A helical site that mixes hydrophobic side chains with arginine, lysine and acidic residues poses a chemical problem: a binder has to cover the greasy surface while accommodating the charges around it. The target here was an aryl-sulfate sulfotransferase from Alphaproteobacteria, possibly a single domain of it, and the binder was a nanobody. All structures and effects described below were predicted by computer, and none was measured.

Target sequence: MTLRRHSLTLDGHRTSVAIEDEFWEEIRRIARERGCSVARLVAQVDEARTRDDPPPSLSSALRLFVLAEIKACAAR

Starting nanobody: EVQLVESGGGLVQTGDSLRLSCAASGSDGSILWAAWFRQAPGKQRELVARVFLPSLTYYADFAKVRFTISRDTAKQTVYLQMSSLRPEDTAVYYCAVIIDLELYWGQGTQVTVSS

Backbone model:
Amino acid sequence: MTLRRHSLTLDGHRTSVAIEDEFWEEIRRIARERGCSVARLVAQVDEARTRDDPPPSLSSALRLFVLAEIKACAAR
Amino acid sequence: EVQLVESGGGLVQTGDSLRLSCAASGSDGSILWAAWFRQAPGKQRELVARVFLPSLTYYADFAKVRFTISRDTAKQTVYLQMSSLRPEDTAVYYCAVIIDLELYWGQGTQVTVSS
């Protein structure tokens, strides 16, 4: 399990996300399934998290998103 | 223990609208993720719509135009607004939520759409 920094451009701004490779690989898979870029998916999670109170960090929201998607798939 | 109560199902005609509700009780935790699934007789359960946190939604292709998932955070309630209903939408509709990292299912509510 390796924590790594991933650089992305979100809405014209360069952003860095520190997340474990295992979570990042799941994010890539989900983006592919949804037919969108990783940057687009991350931007959507970023927007959704800012509406929560208190808002989680982007890294935390991404981990929770992956966890929720996996639990939903296991329930099938 | 968390309990989900679904309501709003019933018998309607082609072209009608229904709003399904799913109210969660028995926990102070926030709904992290919620979804509606449906299962028609003889078919596998299929996703209709899901939402992560307040606003990140995803819809199955058949639902994309006609159905809307939403949440009322204050009431711990998830909704499915269904419009332009067709006979092929006839199914038992199930709510699912993640609270405190645990997945919970409702008992299902029947929706029947007649010609």

Residues are numbered sequentially along each chain, not by an antibody scheme, and every substitution is in the nanobody. In the starting model, CDR2 lay against the target's Gln44 to Arg51 and reached Arg34, Leu64, Phe65 and Glu69. CDR1 and CDR3 ran along the target helix from Leu64 to Ala75. This design was the first lead.

## Candidate 1

Phe52→Arg/Leu56→Phe/Leu103→Ile changed two CDR2 residues and one in CDR3. Phe52 had rested on the target's Leu64, Phe65 and Ala68, Leu56 on its Gln44, Val45 and Phe65, and Leu103 on its Ala75. The candidate ranked lower than the starting design and could not be placed confidently. A charge on the hydrophobic patch was a plausible cause, but the three effects could not be separated.

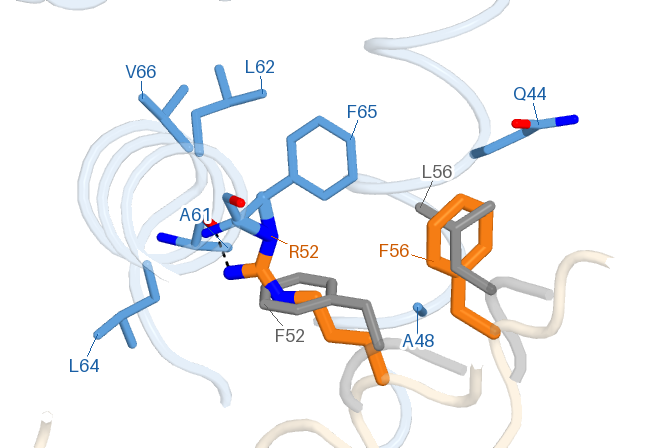
Phe52→Arg and Leu56→Phe near the target's Gln44, Leu64 and Phe65, with old side chains gray, new ones orange and target residues blue. In every panel, a dashed line is a polar contact in that particular model; some don't hold up in repeat predictions, and the text doesn't count them.

## Candidate 2

Leu53→Val shortened a CDR2 side chain that lay against the target's Ala48 and Arg49. Predicted affinity fell, and no reliable pose emerged. Valine, shorter and branched nearer the backbone, may have been unable to reach the same surface.

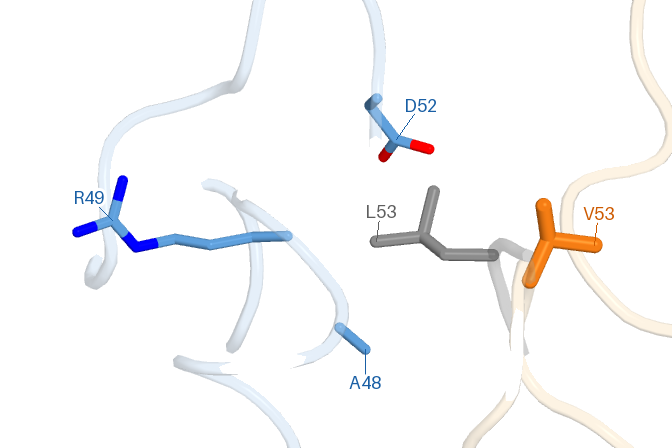
Leu53→Val beside the target's Ala48, Arg49 and Asp52.

## Candidate 3

Pro54→Arg replaced a CDR2 proline that touched the target's Arg51. The modelled interaction got stronger, and this became the current lead. Arg54 still leaned on Arg51, so the contacts did not explain the gain. Losing the rigid proline may have let the loop settle, and the target's nearby Asp52 offered a possible charge partner.

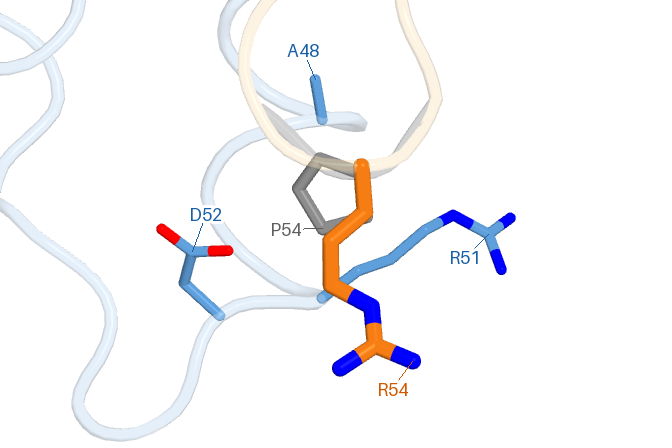
Pro54→Arg beside the target's Ala48, Arg51 and Asp52.

## Candidate 4

Phe52→Val removed the ring that covered the target's Leu64, Phe65 and Ala68. The candidate ranked far lower than the current lead, with no dependable pose. Since valine is also hydrophobic, the patch probably needed the size and flat face of the ring.

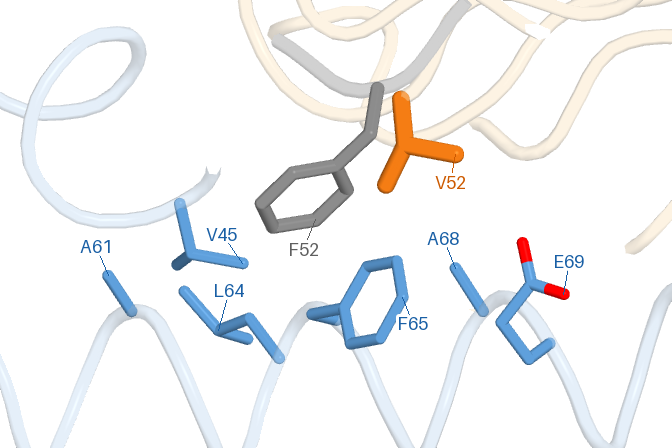
Phe52→Val among the target's Leu64, Phe65 and Ala68.

## Candidate 5

Leu56→Ile moved the branch point of the side chain resting on the target's Gln44, Val45 and Phe65. The modelled interface deteriorated sharply, and the nanobody's placement became uncertain. The two residues are isomers, which suggested a problem of shape or backbone preference.

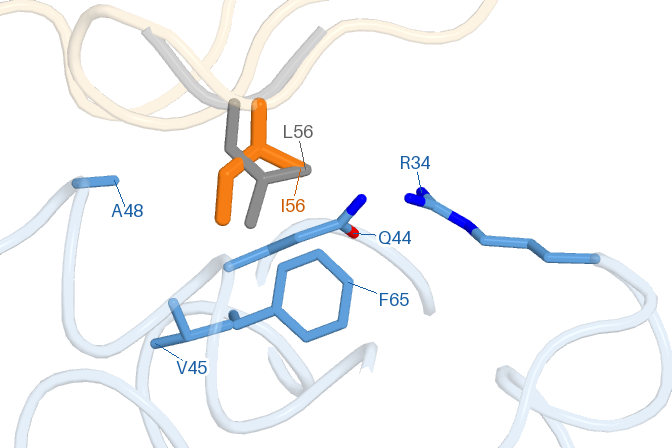
Leu56→Ile near the target's Gln44, Val45 and Phe65.

## Candidate 6

Leu56→Arg put a long, charged side chain where leucine met the same three target residues. Predicted affinity fell steeply, and no trustworthy pose was found. Arginine was probably costly to bury against Val45 and Phe65, particularly with the target's Arg34 nearby.

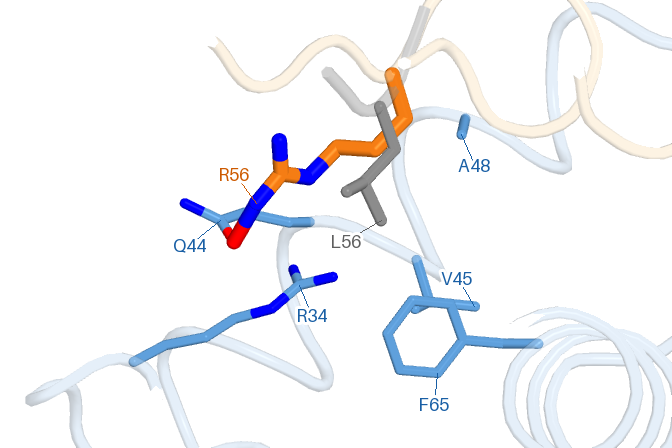
Leu56→Arg near the target's Arg34, Val45 and Phe65.

## Candidate 7

Arg54→Leu/Tyr58→Ala/Leu103→Tyr altered residues touching the target's Arg51, Arg34 and Ala75, respectively. The ranking was essentially unchanged, and the current lead stayed. Leu54 kept the Arg51 contact and Ala58 only grazed Arg34, while Tyr103 spread across the target's Lys71, Ala72 and Ala75. Gains and losses may have cancelled, or each may have been small.

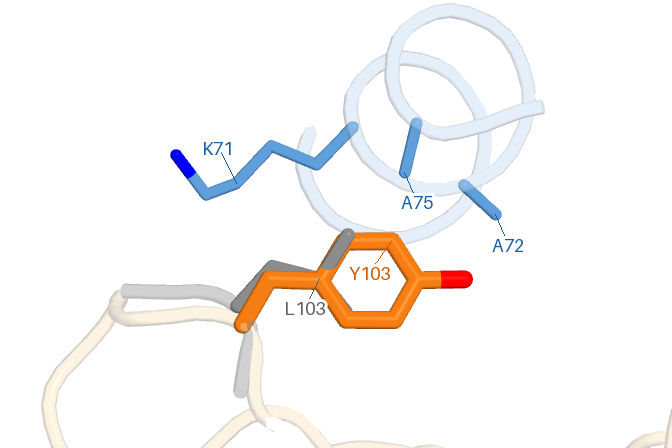
Leu103→Tyr beside the target's Lys71, Ala72 and Ala75.

## Candidate 8

Tyr58→His gave a smaller ring to the CDR2 position that lay against the target's Arg34. The modelled interaction got much stronger, and this became the current lead. His58 kept that contact. Elsewhere, the nanobody's Trp33 gained a hydrogen bond to the target's Glu69 and its Ser55 met Arg51, while its Ile98 left Lys71. The compact ring may have allowed the whole nanobody to seat better.

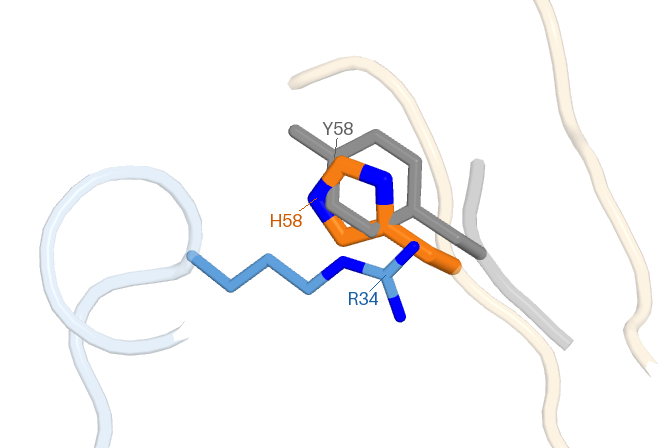
Tyr58→His beside the target's Arg34.

## Candidate 9

Leu32→Tyr/Phe52→Val/Leu53→Ile combined a CDR1 substitution with two in CDR2. Leu32 had touched the target's Leu64, Phe52 its Leu64 and Phe65, and Leu53 its Ala48 and Arg49. This combination ranked far lower and yielded no convincing pose. Phe52→Val had been very damaging alone and could have accounted for the loss, leaving the other two unjudged.

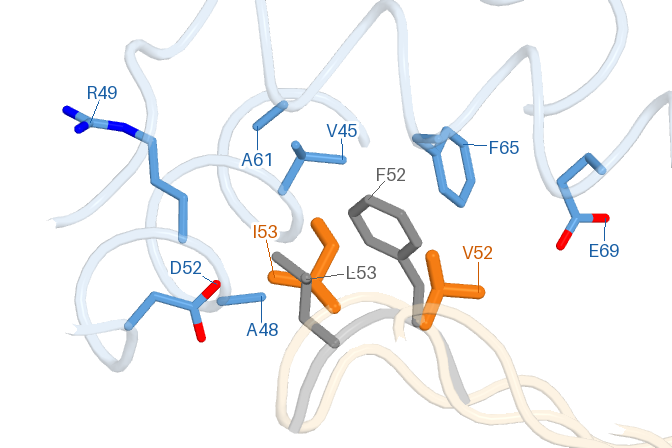
Leu53→Ile and Phe52→Val, laid onto the earlier design's pose, near the target's Ala48, Arg49 and Phe65.

## Candidate 10

Leu32→Asp/His58→Thr/Leu101→Asn introduced three small polar residues. Leu32 had met the target's Leu64 and His58 its Arg34, while Leu101 in CDR3 touched Leu67 and made a backbone hydrogen bond to Lys71. The modelled interface deteriorated markedly. Asp32 and Thr58 hardly reached their partners, and Asn101 kept only the hydrogen bond. The nanobody's Ile98 regained Lys71, but its Arg50 stopped packing against Glu69. Thinner coverage at several points was the likely cause.

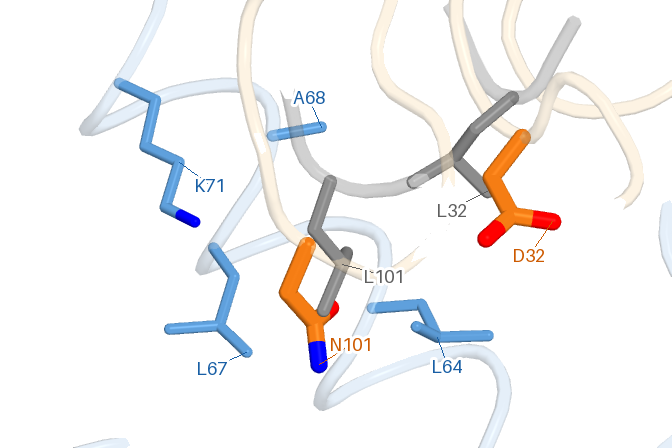
Leu101→Asn and Leu32→Asp near the target's Leu64, Leu67 and Lys71.

## Candidate 11

Trp33→Leu replaced the CDR1 ring that lay over the target's Ala68 and Ala72 and hydrogen-bonded to Glu69. The substitution was expected to hurt. Leu33 still touched both alanines but could not form the hydrogen bond. The nanobody's Arg54 traded a salt bridge with the target's Asp52 for a hydrogen bond to the Arg51 backbone, and its Phe52 and Ile98 picked up Ala68 and Lys71, respectively. A flat ring probably covered the alanines better than leucine did.

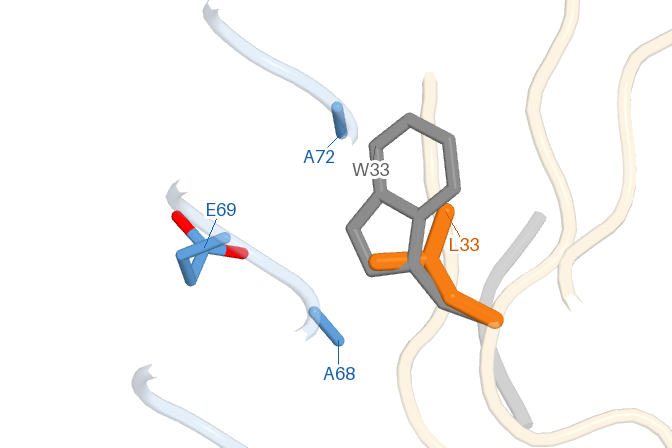
Trp33→Leu beside the target's Ala68, Glu69 and Ala72.

## Candidate 12

Leu32→Tyr/Trp33→Phe/Ile99→Val changed the CDR1 pair that touched the target's Leu64, Ala68, Glu69 and Ala72, plus a CDR3 residue with no steady contact. Predicted affinity rose, making this the current lead. Tyr32 held Leu64, and Phe33 covered both alanines without the Glu69 hydrogen bond.

The nanobody's framework also joined in: Phe37 met the target's Ala72 and Ala75, and Arg45 hydrogen-bonded to the Ala75 backbone. Packing was lost from the nanobody's Arg50, Ser55 and Leu101 to Glu69, Arg51 and Leu67, respectively. A smaller ring at position 33 may have let the framework approach, though no substitution could be credited alone.

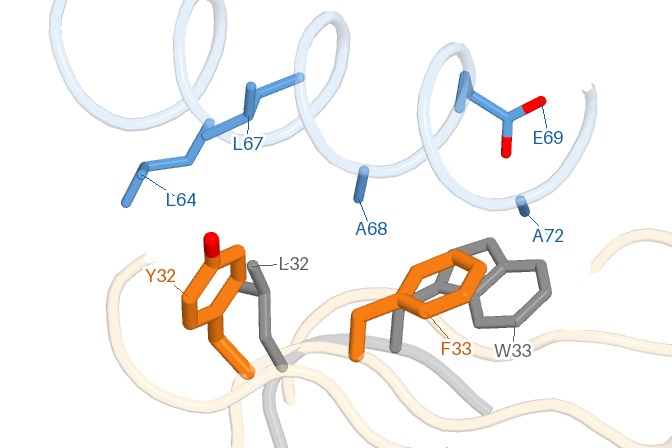
Trp33→Phe and Leu32→Tyr along the target's Leu64, Ala68, Glu69 and Ala72.

## Candidate 13

In Tyr32→His/Ser55→Thr/Leu56→Phe, the outgoing tyrosine had rested on the target's Leu64, the serine had brushed Ala48 and Arg51, and the leucine had met Gln44, Val45 and Phe65. The modelled interaction got weaker. His32 scarcely reached Leu64, Thr55 remained marginal, and Phe56 added the target's Leu41 to leucine's contacts. The nanobody's Arg50 packed against Glu69 again, but the Phe37 and Arg45 framework contacts disappeared. Extra bulk at position 56, a looser hold on Leu64, or both may have tilted the nanobody.

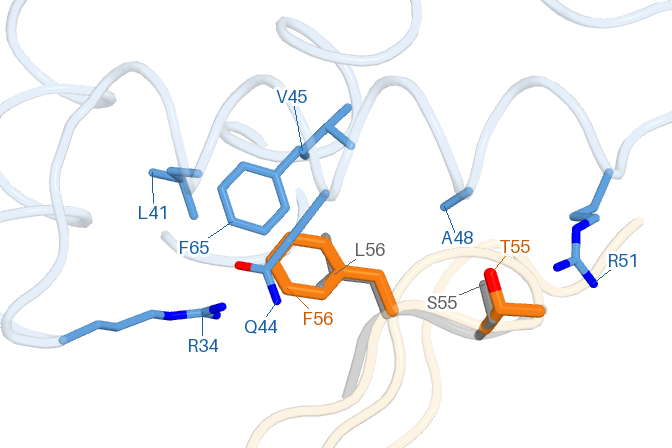
Leu56→Phe and Ser55→Thr near the target's Leu41, Val45, Arg51 and Phe65.

## Candidate 14

Asp28→Asn removed a charge from a CDR1 residue with no steady target contact. Predicted affinity held about level, and the current lead was kept. Asn28 also stayed clear of the target, so the charge probably mattered little.

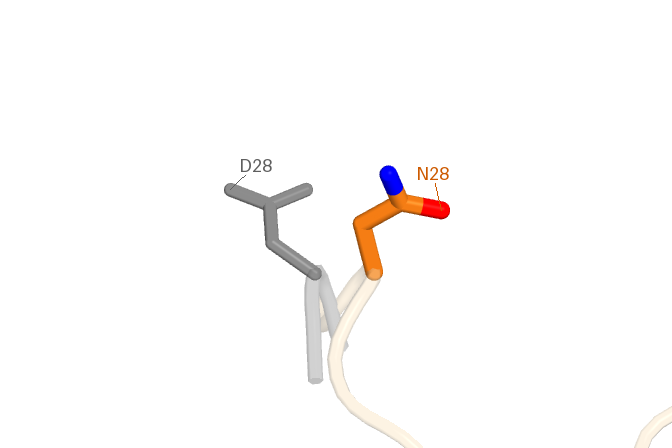
Asp28→Asn, with no target residue close enough to draw.

## Candidate 15

Ile98→Phe enlarged a CDR3 side chain that sat against the target's Ala68 and Lys71. The candidate ranked far lower. Phe98 kept both contacts and added Leu67, so lost contacts at this position did not explain the drop. The ring may have been too bulky for the space against the helix.

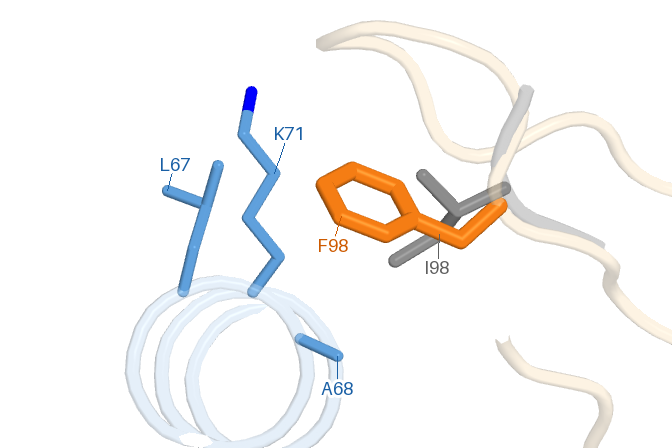
Ile98→Phe against the target's Leu67, Ala68 and Lys71.

## Candidate 16

Thr57→Ile made a CDR2 residue more hydrophobic at a position lacking any steady target contact. The modelled interaction was much the same, and the substitution was not kept. Ile57 found no partner either, presumably because it faced away from the site.

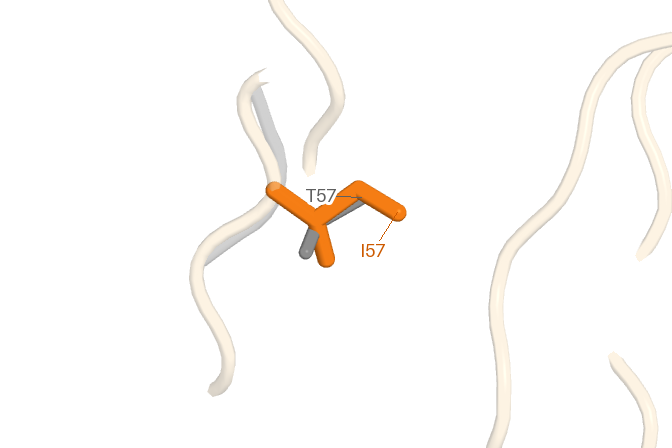
Thr57→Ile, with no target residue near enough to show.

## Candidate 17

Ala34→Ser added a hydroxyl to a CDR1 residue that did not consistently touch the target. The ranking barely moved, so the current lead stood. Ser34 likewise made no steady contact, which probably explained the indifference.

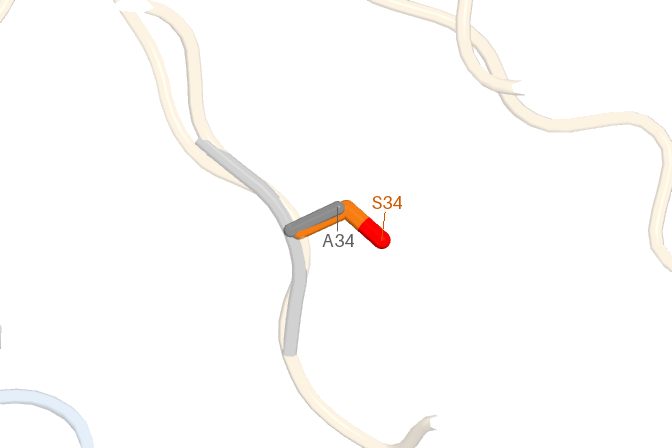
Ala34→Ser, with no target residue within drawing range.

## The resulting design

Candidate 12 was the best overall, carrying Leu32→Tyr/Trp33→Phe/Pro54→Arg/Tyr58→His/Ile99→Val. It ranked far higher than the starting nanobody, and its interface was predicted with confidence.

Final nanobody: EVQLVESGGGLVQTGDSLRLSCAASGSDGSIYFAAWFRQAPGKQRELVARVFLRSLTHYADFAKVRFTISRDTAKQTVYLQMSSLRPEDTAVYYCAVIVDLELYWGQGTQVTVSS

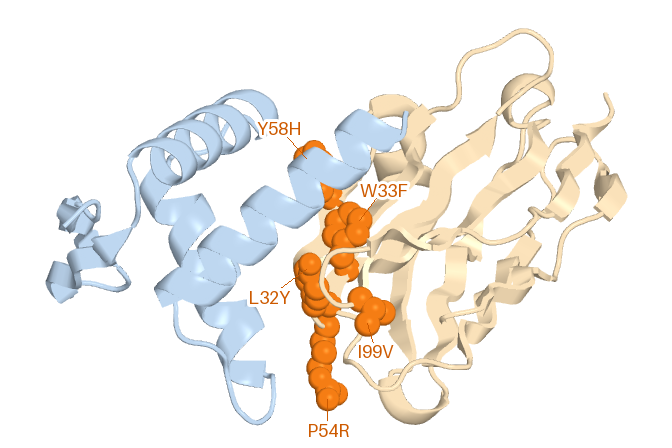
The final complex, with the target pale blue, the nanobody pale orange and the side chains that differ from the start as orange spheres.

## What the predictions favored

The predictions favored a closely fitted hydrophobic core in CDR2: Phe52 on the target's Ala61, Leu64 and Phe65, Leu53 on its Ala48 and Arg49, and Leu56 on its Gln44, Val45 and Phe65. Along the target helix from Leu64 to Ala75, they favored a sizeable side chain at nanobody position 32, an aromatic ring at 33 and a compact aliphatic residue at 98. The final model added framework contacts from Phe37, Arg45, Leu47 and Trp105 around the target's Ala72, Ala75 and Arg76, though these positions were never varied.

Around that core, histidine at nanobody position 58 was strongly preferred to tyrosine against the target's Arg34. Arginine was preferred to proline at 54 and formed a salt bridge with the target's Asp52 in the final model, although its charge was not shown to be essential. The nanobody's Arg50 paired with Glu69, and the backbone of its Leu101 with Lys71.

The substitutions to avoid, by these predictions, were valine at nanobody positions 52 or 53, isoleucine or arginine at 56, leucine at 33, phenylalanine at 98, and several small polar replacements at once. Those tried at 28, 34 and 57, which lacked steady contacts, made little difference. Touching more of the target did not by itself raise predicted affinity, and the shape of each side chain appeared to matter more.